# Substitutions in a minibinder against a DUF4357 domain

The target was a DUF4357 domain-containing protein from Eubacteriales.

Target sequence: MEIEVIAKGRNMCYDAVGIYDGKGLTVLKGSRISATVANKMNPVAVKLRESKDTVDDDFVLKRDVTFRSSSTAASFVTGSIANGMRVWKLKDGKPLGSIQEK

Starting minibinder: QRYSRERRFEVIDQIDQILQVIDFLEAEGSPGARRAVIEFLRAFIEYIADAEDPAERELREVIIEALEALEREGSIRAAYNIFAEFLRRIQ

In silico complex, binder last:
Amino acid sequence: MEIEVIAKGRNMCYDAVGIYDGKGLTVLKGSRISATVANKMNPVAVKLRESKDTVDDDFVLKRDVTFRSSSTAASFVTGSIANGMRVWKLKDGKPLGSIQEK
Amino acid sequence: QRYSRERRFEVIDQIDQILQVIDFLEAEGSPGARRAVIEFLRAFIEYIADAEDPAERELREVIIEALEALEREGSIRAAYNIFAEFLRRIQ
């Protein structure tokens, strides 16, 4: 089952929507990613941010992008090493990782 | 070992991120791949430097072990295997 998740930064520095499928996370076209990137960050995320087919000049996604890990997706969105299970939020505001509570 | 399900889930997800980075850098095959893995792992340690949670503390120790293996053997694959072994143990 697919779960819609949201990552919103302070002052709207990023504002992204993702679909989590239980393993990977697809960041949707139209999501805005951080304009700033930490000096030392996930190089997979850095490489993808440099693709003009993927990210426009306003840091908005031109297409859906699928990541094998919610944390790589979060790093791509936030521009820094990130814990995707905490960065991505469910509609009720709980972190994505909370879906493992039983 | 005494992780909540949520913390274990988080650590698994972070290990997957680390393994993906190692795979990416090895596949590029550049002369600087080993140094790039070291730099990423050191940045990751700083990211979790204040780990009070047992799961993150254990992940930090595994990262230190991987860094030591990289210095001793120079092998990116050795670092990968350390994380893969940890992943197998906590699943």

All structures and binding effects described here were computed, not measured.

## Trial 1: glutamine 20 to glutamate

In the binder's first helix, Gln20 lay against the target's Val44 and hydrogen-bonded to Thr72. Changing it to glutamate was predicted to stabilize the complex, and this design became the parent, the basis for further trials.

Glu20 kept the bond to Thr72, packed against the target's Arg68 and bonded to its backbone. Elsewhere, the binder's Asp23 gained a salt bridge to Arg68, while its Asp13 lost bonds to Ser69. A carboxylate probably suited this patch of hydrogen-bond donors beside a positive charge.

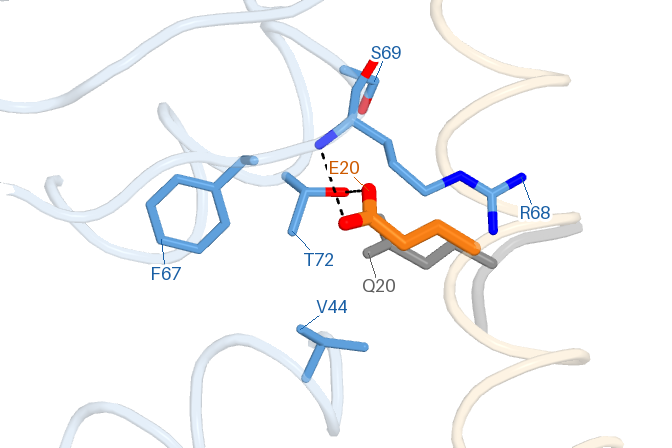
Glutamine 20 to glutamate near the target's Arg68 and Thr72, with the old side chain gray, the new one orange and target residues blue. Each close-up shows one of several predicted models, with close polar atoms joined by dashes; a bond that most other predictions lack is treated as absent in the text.

## Trial 2: arginine 42 to glutamate

Arg42, in the binder's second helix, had no lasting contact with the target. Reversing its charge left predicted stability essentially unchanged. Glu42 found no partner either, which probably explains why its charge mattered so little.

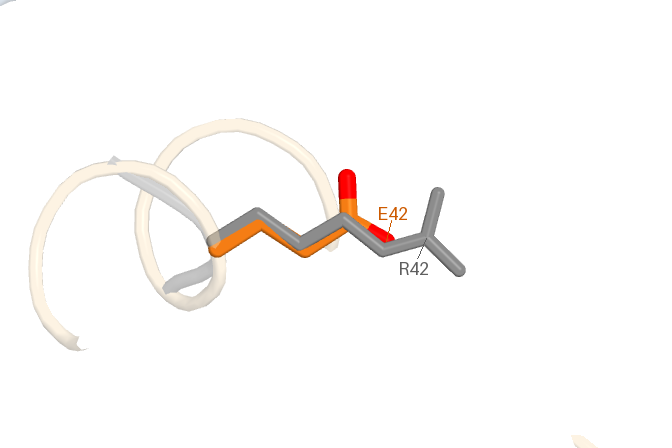
Arginine 42 to glutamate, with no target residue near enough to draw.

## Trial 3: glutamate 6 to arginine

Glu6, early in the binder's first helix, rested on the target's Gly97. Arginine here was predicted neither to stabilize nor to destabilize the complex. It reached Ser98 as well and formed a salt bridge with the target's Glu101, but exposed ion pairs often gain little over hydration.

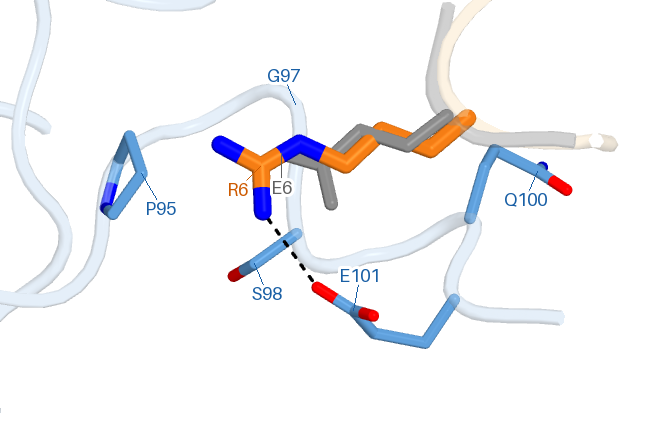
Glutamate 6 to arginine beside the target's Gly97, Ser98 and Glu101.

## Trial 4: glutamate 20 to leucine

The parent's Glu20 hydrogen-bonded to the target's Thr72 and Arg68 backbone. Substituting leucine was predicted to destabilize the complex severely.

Leu20 still touched Arg68, but both bonds disappeared, as did the binder's Asp23 salt bridge. A hydrocarbon side chain likely screened the target's polar groups from water without offering them a replacement partner.

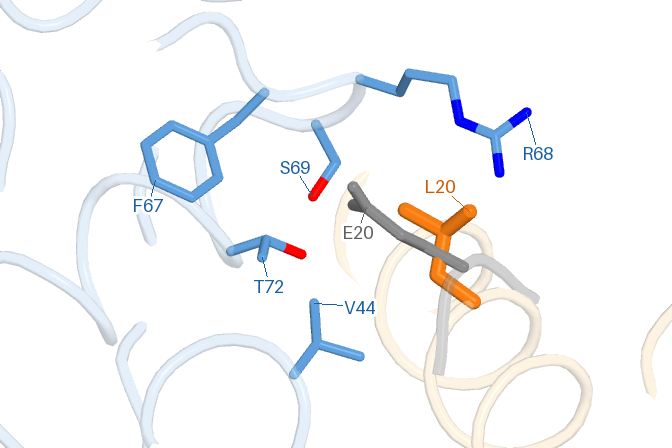
Glutamate 20 to leucine beside the target's Arg68, Ser69 and Thr72.

## Trial 5: glutamine 17 to alanine

Gln17, in the binder's first helix, bonded to the target's Asn42 and Ser75 and packed against Ser71 and Thr72. Trimming it to alanine made no appreciable difference to predicted stability.

Ala17 only grazed the target, while the binder's Asp13 recovered its bonds to Ser69. Either that compensated, or the glutamine's bonds had been worth little.

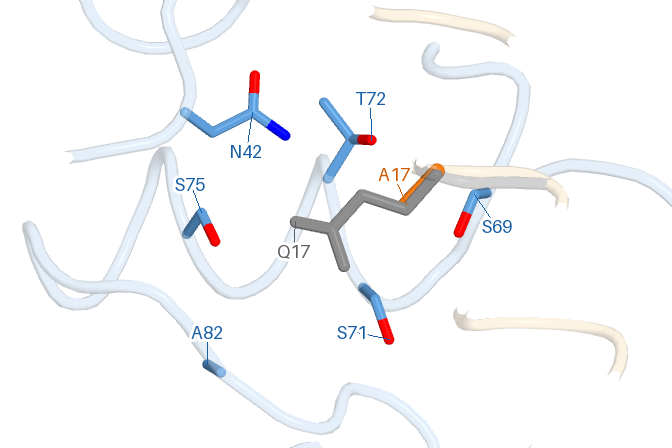
Glutamine 17 to alanine among the target's Asn42, Ser71, Thr72 and Ser75.

## Trial 6: glutamine 14 to asparagine

A helical turn earlier, the binder's Gln14 hydrogen-bonded to the target's Ser71. With asparagine, the complex was predicted to be about as stable as before. The shorter amide bonded to the target's Asn83 instead, and the binder's Phe9 lost packing on Met85, Gly97 and Ile99. Gains and losses may have cancelled.

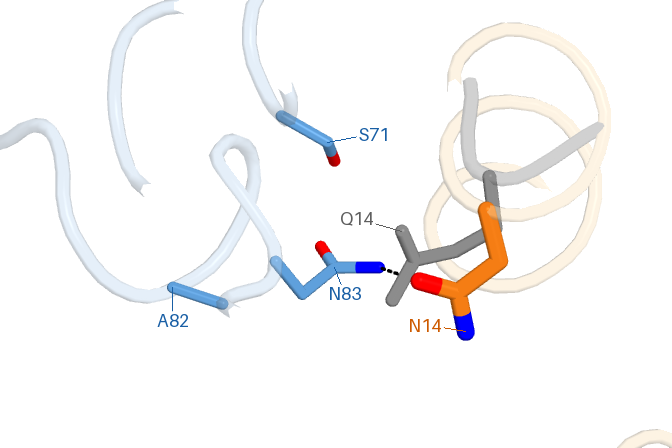
Glutamine 14 to asparagine near the target's Ser71 and Asn83.

## Trial 7: leucine 25 to methionine and phenylalanine 40 to tyrosine

The binder's Leu25 and Phe40, from its first and second helices, both touched the target's Pro43, and Phe40 also met Asn42 and Ile81. The paired substitutions were predicted to be neutral. Met25 and Tyr40 kept the same partners, suggesting that this largely nonpolar patch accepted similar side chains.

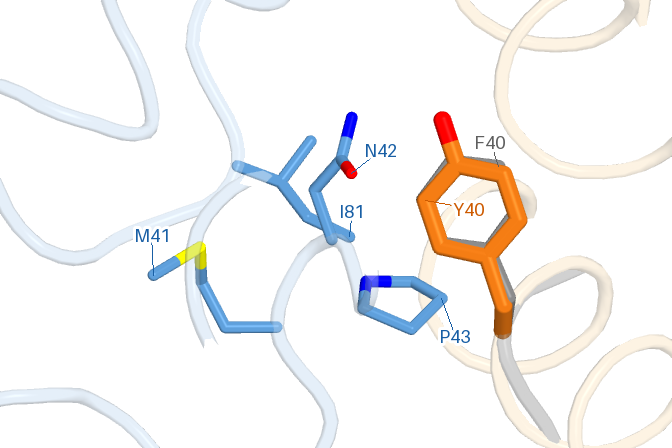
Phenylalanine 40 to tyrosine beside the target's Asn42, Pro43 and Ile81.

## Trial 8: glutamate 56 to glutamine

From the binder's third helix, Glu56 formed a salt bridge with the target's Arg86. Removing the charge had little effect on predicted stability. Gln56 made no persistent contact, so the bridge appeared dispensable, perhaps because the binder's Glu10 also paired with Arg86.

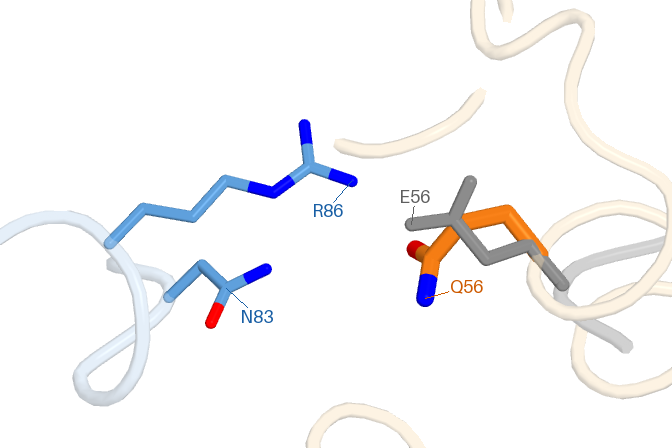
Glutamate 56 to glutamine near the target's Asn83 and Arg86.

## Trial 9: glutamate 20 to aspartate

This substitution shortened the binder side chain that bonded to the target's Thr72 and Arg68 backbone. Predicted stability stayed level with the parent's. Asp20 kept the Thr72 bond and made a salt bridge to Arg68, suggesting that the carboxylate mattered more than its exact reach.

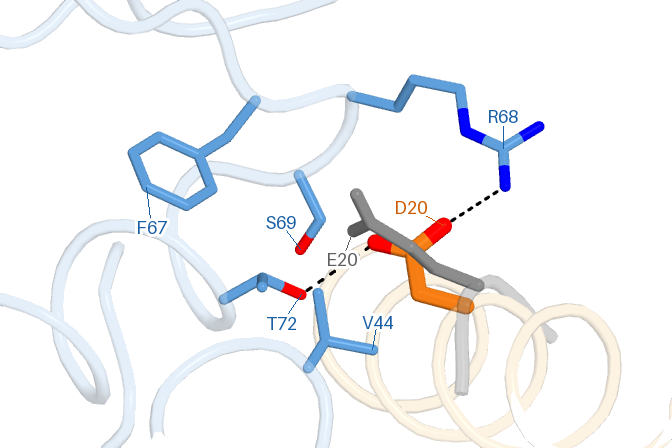
Glutamate 20 to aspartate beside the target's Arg68 and Thr72.

## Trial 10: glutamine 17 to threonine

The parent still carried Gln17, bonded to the target's Asn42 and Ser75. Threonine in its place was predicted to leave the complex about equally stable. Thr17 packed against the target's Ser71 and Thr72 and bonded to Ser69, apparently an even exchange of polar partners.

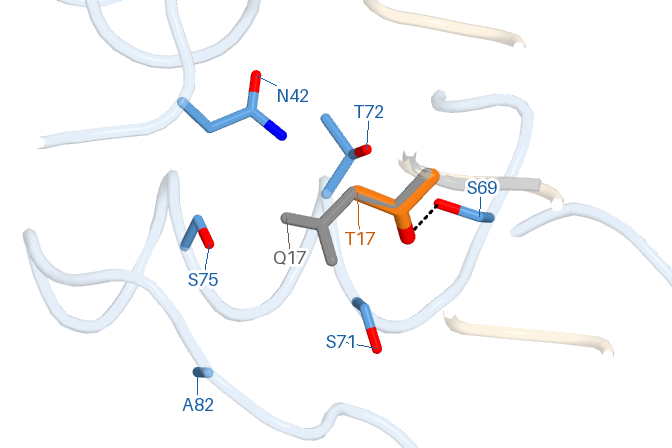
Glutamine 17 to threonine near the target's Ser69, Ser71 and Thr72.

## Trial 11: aspartate 16 to asparagine and glutamine 17 to serine

The binder's Asp16 only brushed the target's Ser69, while neighboring Gln17 reached Asn42 and Ser75. Together, asparagine and serine were predicted to stabilize the complex, and both passed into the new parent.

Asn16 remained in light contact with the target's Lys23 and Ser69. Ser17 bonded to Asn42 and Thr72, and the binder's Glu20 added bonding to Ser69, although its Gln14 let go of Ser71. A small hydroxyl may have fitted this polar surface well, or removing a charge between the binder's Asp13 and Glu20 may have eased repulsion. Neither substitution was tested alone, so neither could take the credit.

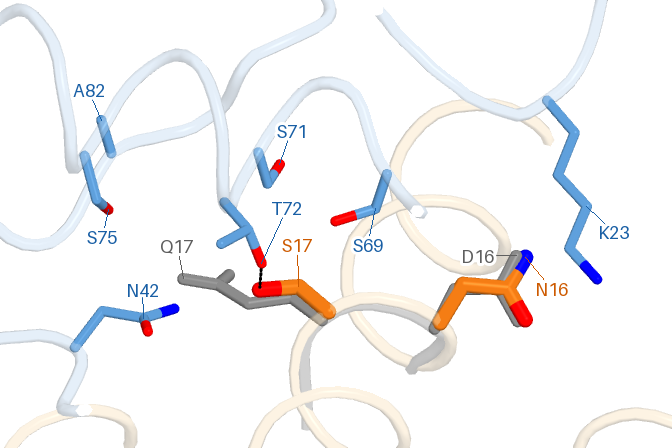
Aspartate 16 to asparagine and glutamine 17 to serine near the target's Lys23, Asn42, Ser69 and Thr72.

## Trial 12: glutamine 14 to asparagine and glutamate 20 to phenylalanine

In this parent, Gln14 skimmed the target's Ser71 and Asn83, while Glu20 bonded to Arg68, Ser69 and Thr72. The prediction for the double substitution was a strongly destabilized complex.

The binder could not be placed reliably, so its contacts were unknown. Phe20 was the likelier cause, since Asn14 had been tolerated in the previous parent and nonpolar leucine had fared badly at position 20, but it was not isolated.

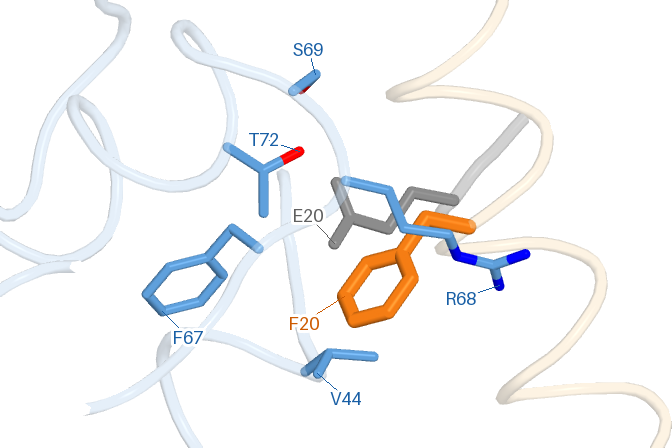
Glutamate 20 to phenylalanine, with the target's Arg68, Ser69 and Thr72.

## Trial 13: glutamate 6 to arginine

Glu6 still lay on the target's Gly97 when arginine was tried in the newer parent. Again, no real change in stability was predicted. Arg6 extended to the target's Ser98 and Glu101, this time without a salt bridge, and the extra surface contact seemed to add little.

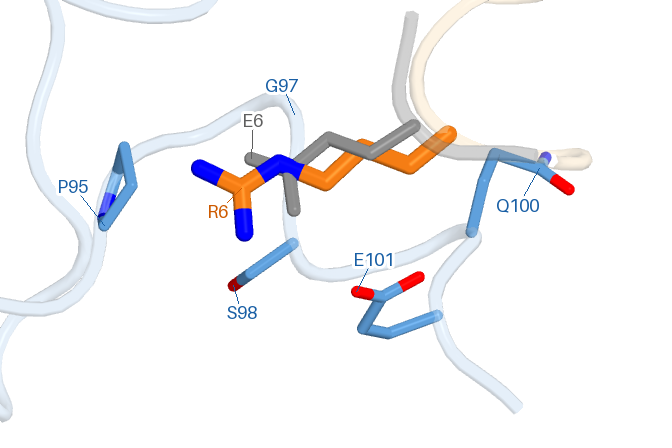
Glutamate 6 to arginine near the target's Gly97, Ser98 and Glu101.

## Trial 14: aspartate 23 to tryptophan and leucine 25 to methionine

Late in the binder's first helix, Asp23 paired with the target's Arg68 and Leu25 touched Pro43. Replacing both was predicted to have little net effect. Trp23 lay against Arg68 and Met25 stayed on Pro43. Aromatic rings can pack well against arginine, which may have offset the lost salt bridge.

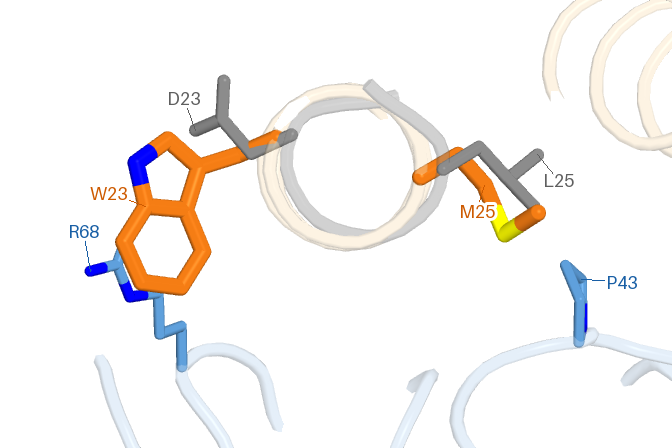
Aspartate 23 to tryptophan and leucine 25 to methionine, with the target's Pro43 and Arg68.

## Trial 15: glutamate 6 to tyrosine

The binder's Glu6, in contact only with the target's Gly97, was exchanged for an aromatic residue. The complex came out no more or less stable in the prediction. Tyr6 also touched just Gly97, and the binder's Glu10 lost its bond to Asn83. There seemed to be no pocket to reward a ring.

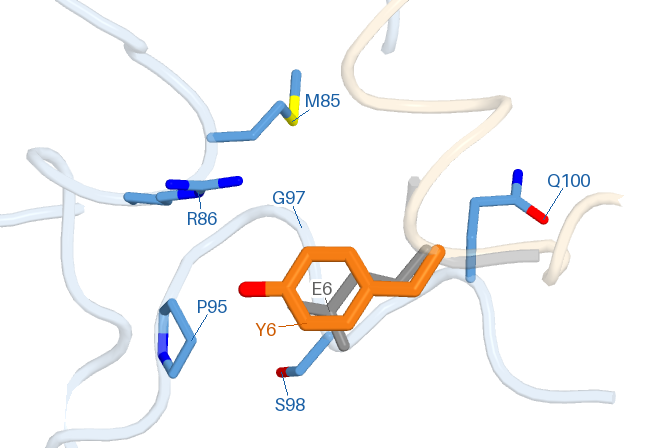
Glutamate 6 to tyrosine near the target's Met85, Arg86 and Gly97.

## Trial 16: leucine 19 to aspartate

Leu19, in the binder's first helix, made only glancing contact with the target's Arg68. Aspartate scarcely altered predicted stability. It formed no lasting contact, so an acid in the general vicinity of Arg68 was apparently not enough to help.

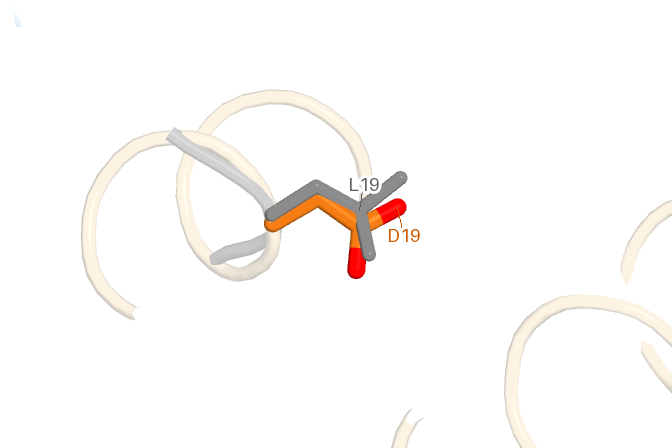
Leucine 19 to aspartate, with no target residue within drawing range.

## Trial 17: arginine 8 to asparagine and serine 17 to tryptophan

The binder's Arg8 had no regular target partner, whereas Ser17 bonded to the target's Asn42 and Thr72. This combination was predicted to destabilize the complex.

Asn8 stayed clear of the target. Trp17 traded the serine's bonds for packing on the target's Met41, Ser71 and Ile81, and the binder's Glu6 and Glu10 lost packing on Gly97 and Arg86. The bulky ring may have shifted the helix, though a contribution from Asn8 could not be excluded.

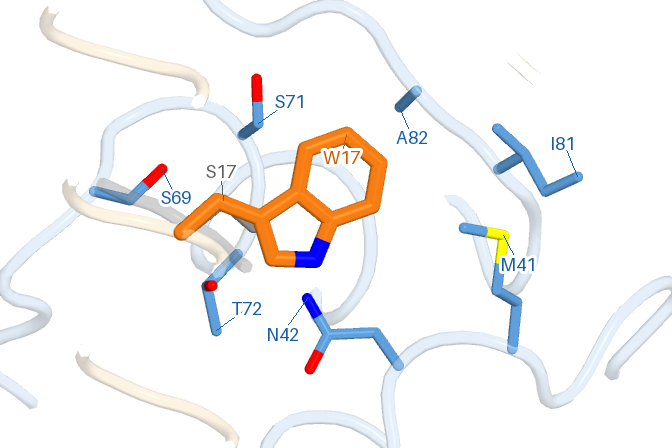
Serine 17 to tryptophan among the target's Met41, Asn42, Ser71 and Ile81.

## Trial 18: glutamate 6 to arginine and aspartate 23 to asparagine

The parent's Glu6 touched the target's Gly97, and its Asp23 paired with Arg68. Changing both was predicted to leave stability much as it was. Arg6 formed a salt bridge to the target's Glu101, while Asn23 lost contact. Since Arg6 alone had been neutral, the Asp23 bridge probably contributed little.

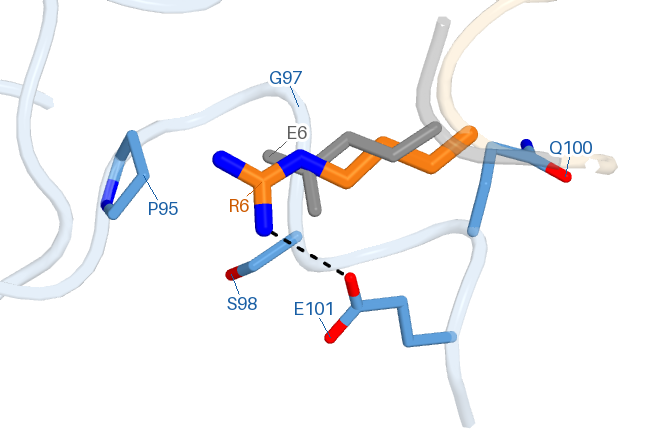
Glutamate 6 to arginine, shown with the target's Gly97, Ser98 and Glu101.

## Trial 19: aspartate 13 to glutamate

Midway along the binder's first helix, Asp13 bonded to the backbones and hydroxyls of the target's Ser70 and Ser71 and packed against Met85. Lengthening it to glutamate was predicted to destabilize the complex.

Glu13 kept Ser70 and Met85 but lost Ser71. These serines begin a target helix, where free backbone NH groups welcome a carboxylate, and the extra methylene probably spoiled that fit.

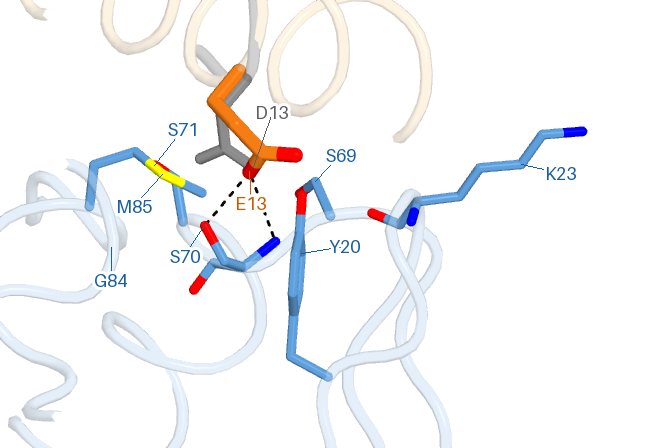
Aspartate 13 to glutamate beside the target's Ser70, Ser71 and Met85.

## The resulting design

The best design came from trial 11 and carried glutamine 20 to glutamate, aspartate 16 to asparagine and glutamine 17 to serine. Its interface was modelled with confidence, and the complex was predicted to be more stable than the starting one.

Final sequence: QRYSRERRFEVIDQINSILEVIDFLEAEGSPGARRAVIEFLRAFIEYIADAEDPAERELREVIIEALEALEREGSIRAAYNIFAEFLRRIQ

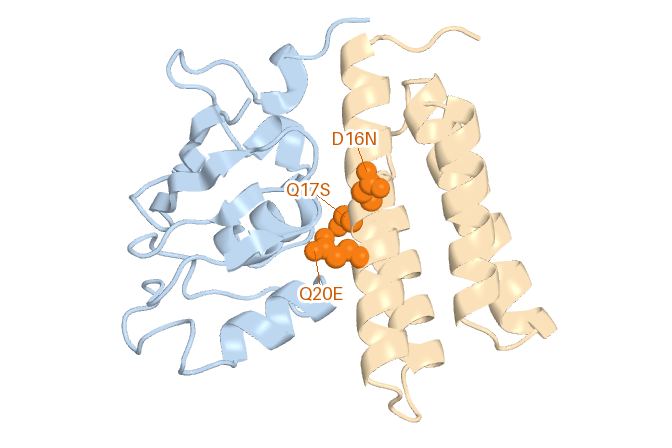
The final complex, with the target pale blue, the binder pale orange and the side chains that differ from the start as orange spheres.

## What this target wants from a binder

The predictions favored close polar complementarity between the binder's first helix and the target's stretch from Arg68 to Thr72. Position 13 preferred aspartate to glutamate, bonding to both Ser70 and Ser71. Position 20 did best with a carboxylate of either length. Position 17 accepted small or polar residues, and the best design combined serine there with asparagine at 16.

Nonpolar packing flanked these bonds. The binder's Phe9 lay on the target's Met85 and Ile99, its Val21, Phe24 and Leu25 on Pro43, and its Phe40, Phe44 and Tyr47 on Ile81. These residues were untested or changed only conservatively, so their importance was inferred from the structures, as was that of the binder's Glu10 against Arg86.

Making or breaking salt bridges at binder positions 6, 23 and 56 had little predicted effect, as did adding an acid at 19 or 42. The predictions argued against a nonpolar residue at 20, a longer acid at 13 and, less certainly, a bulky ring at 17.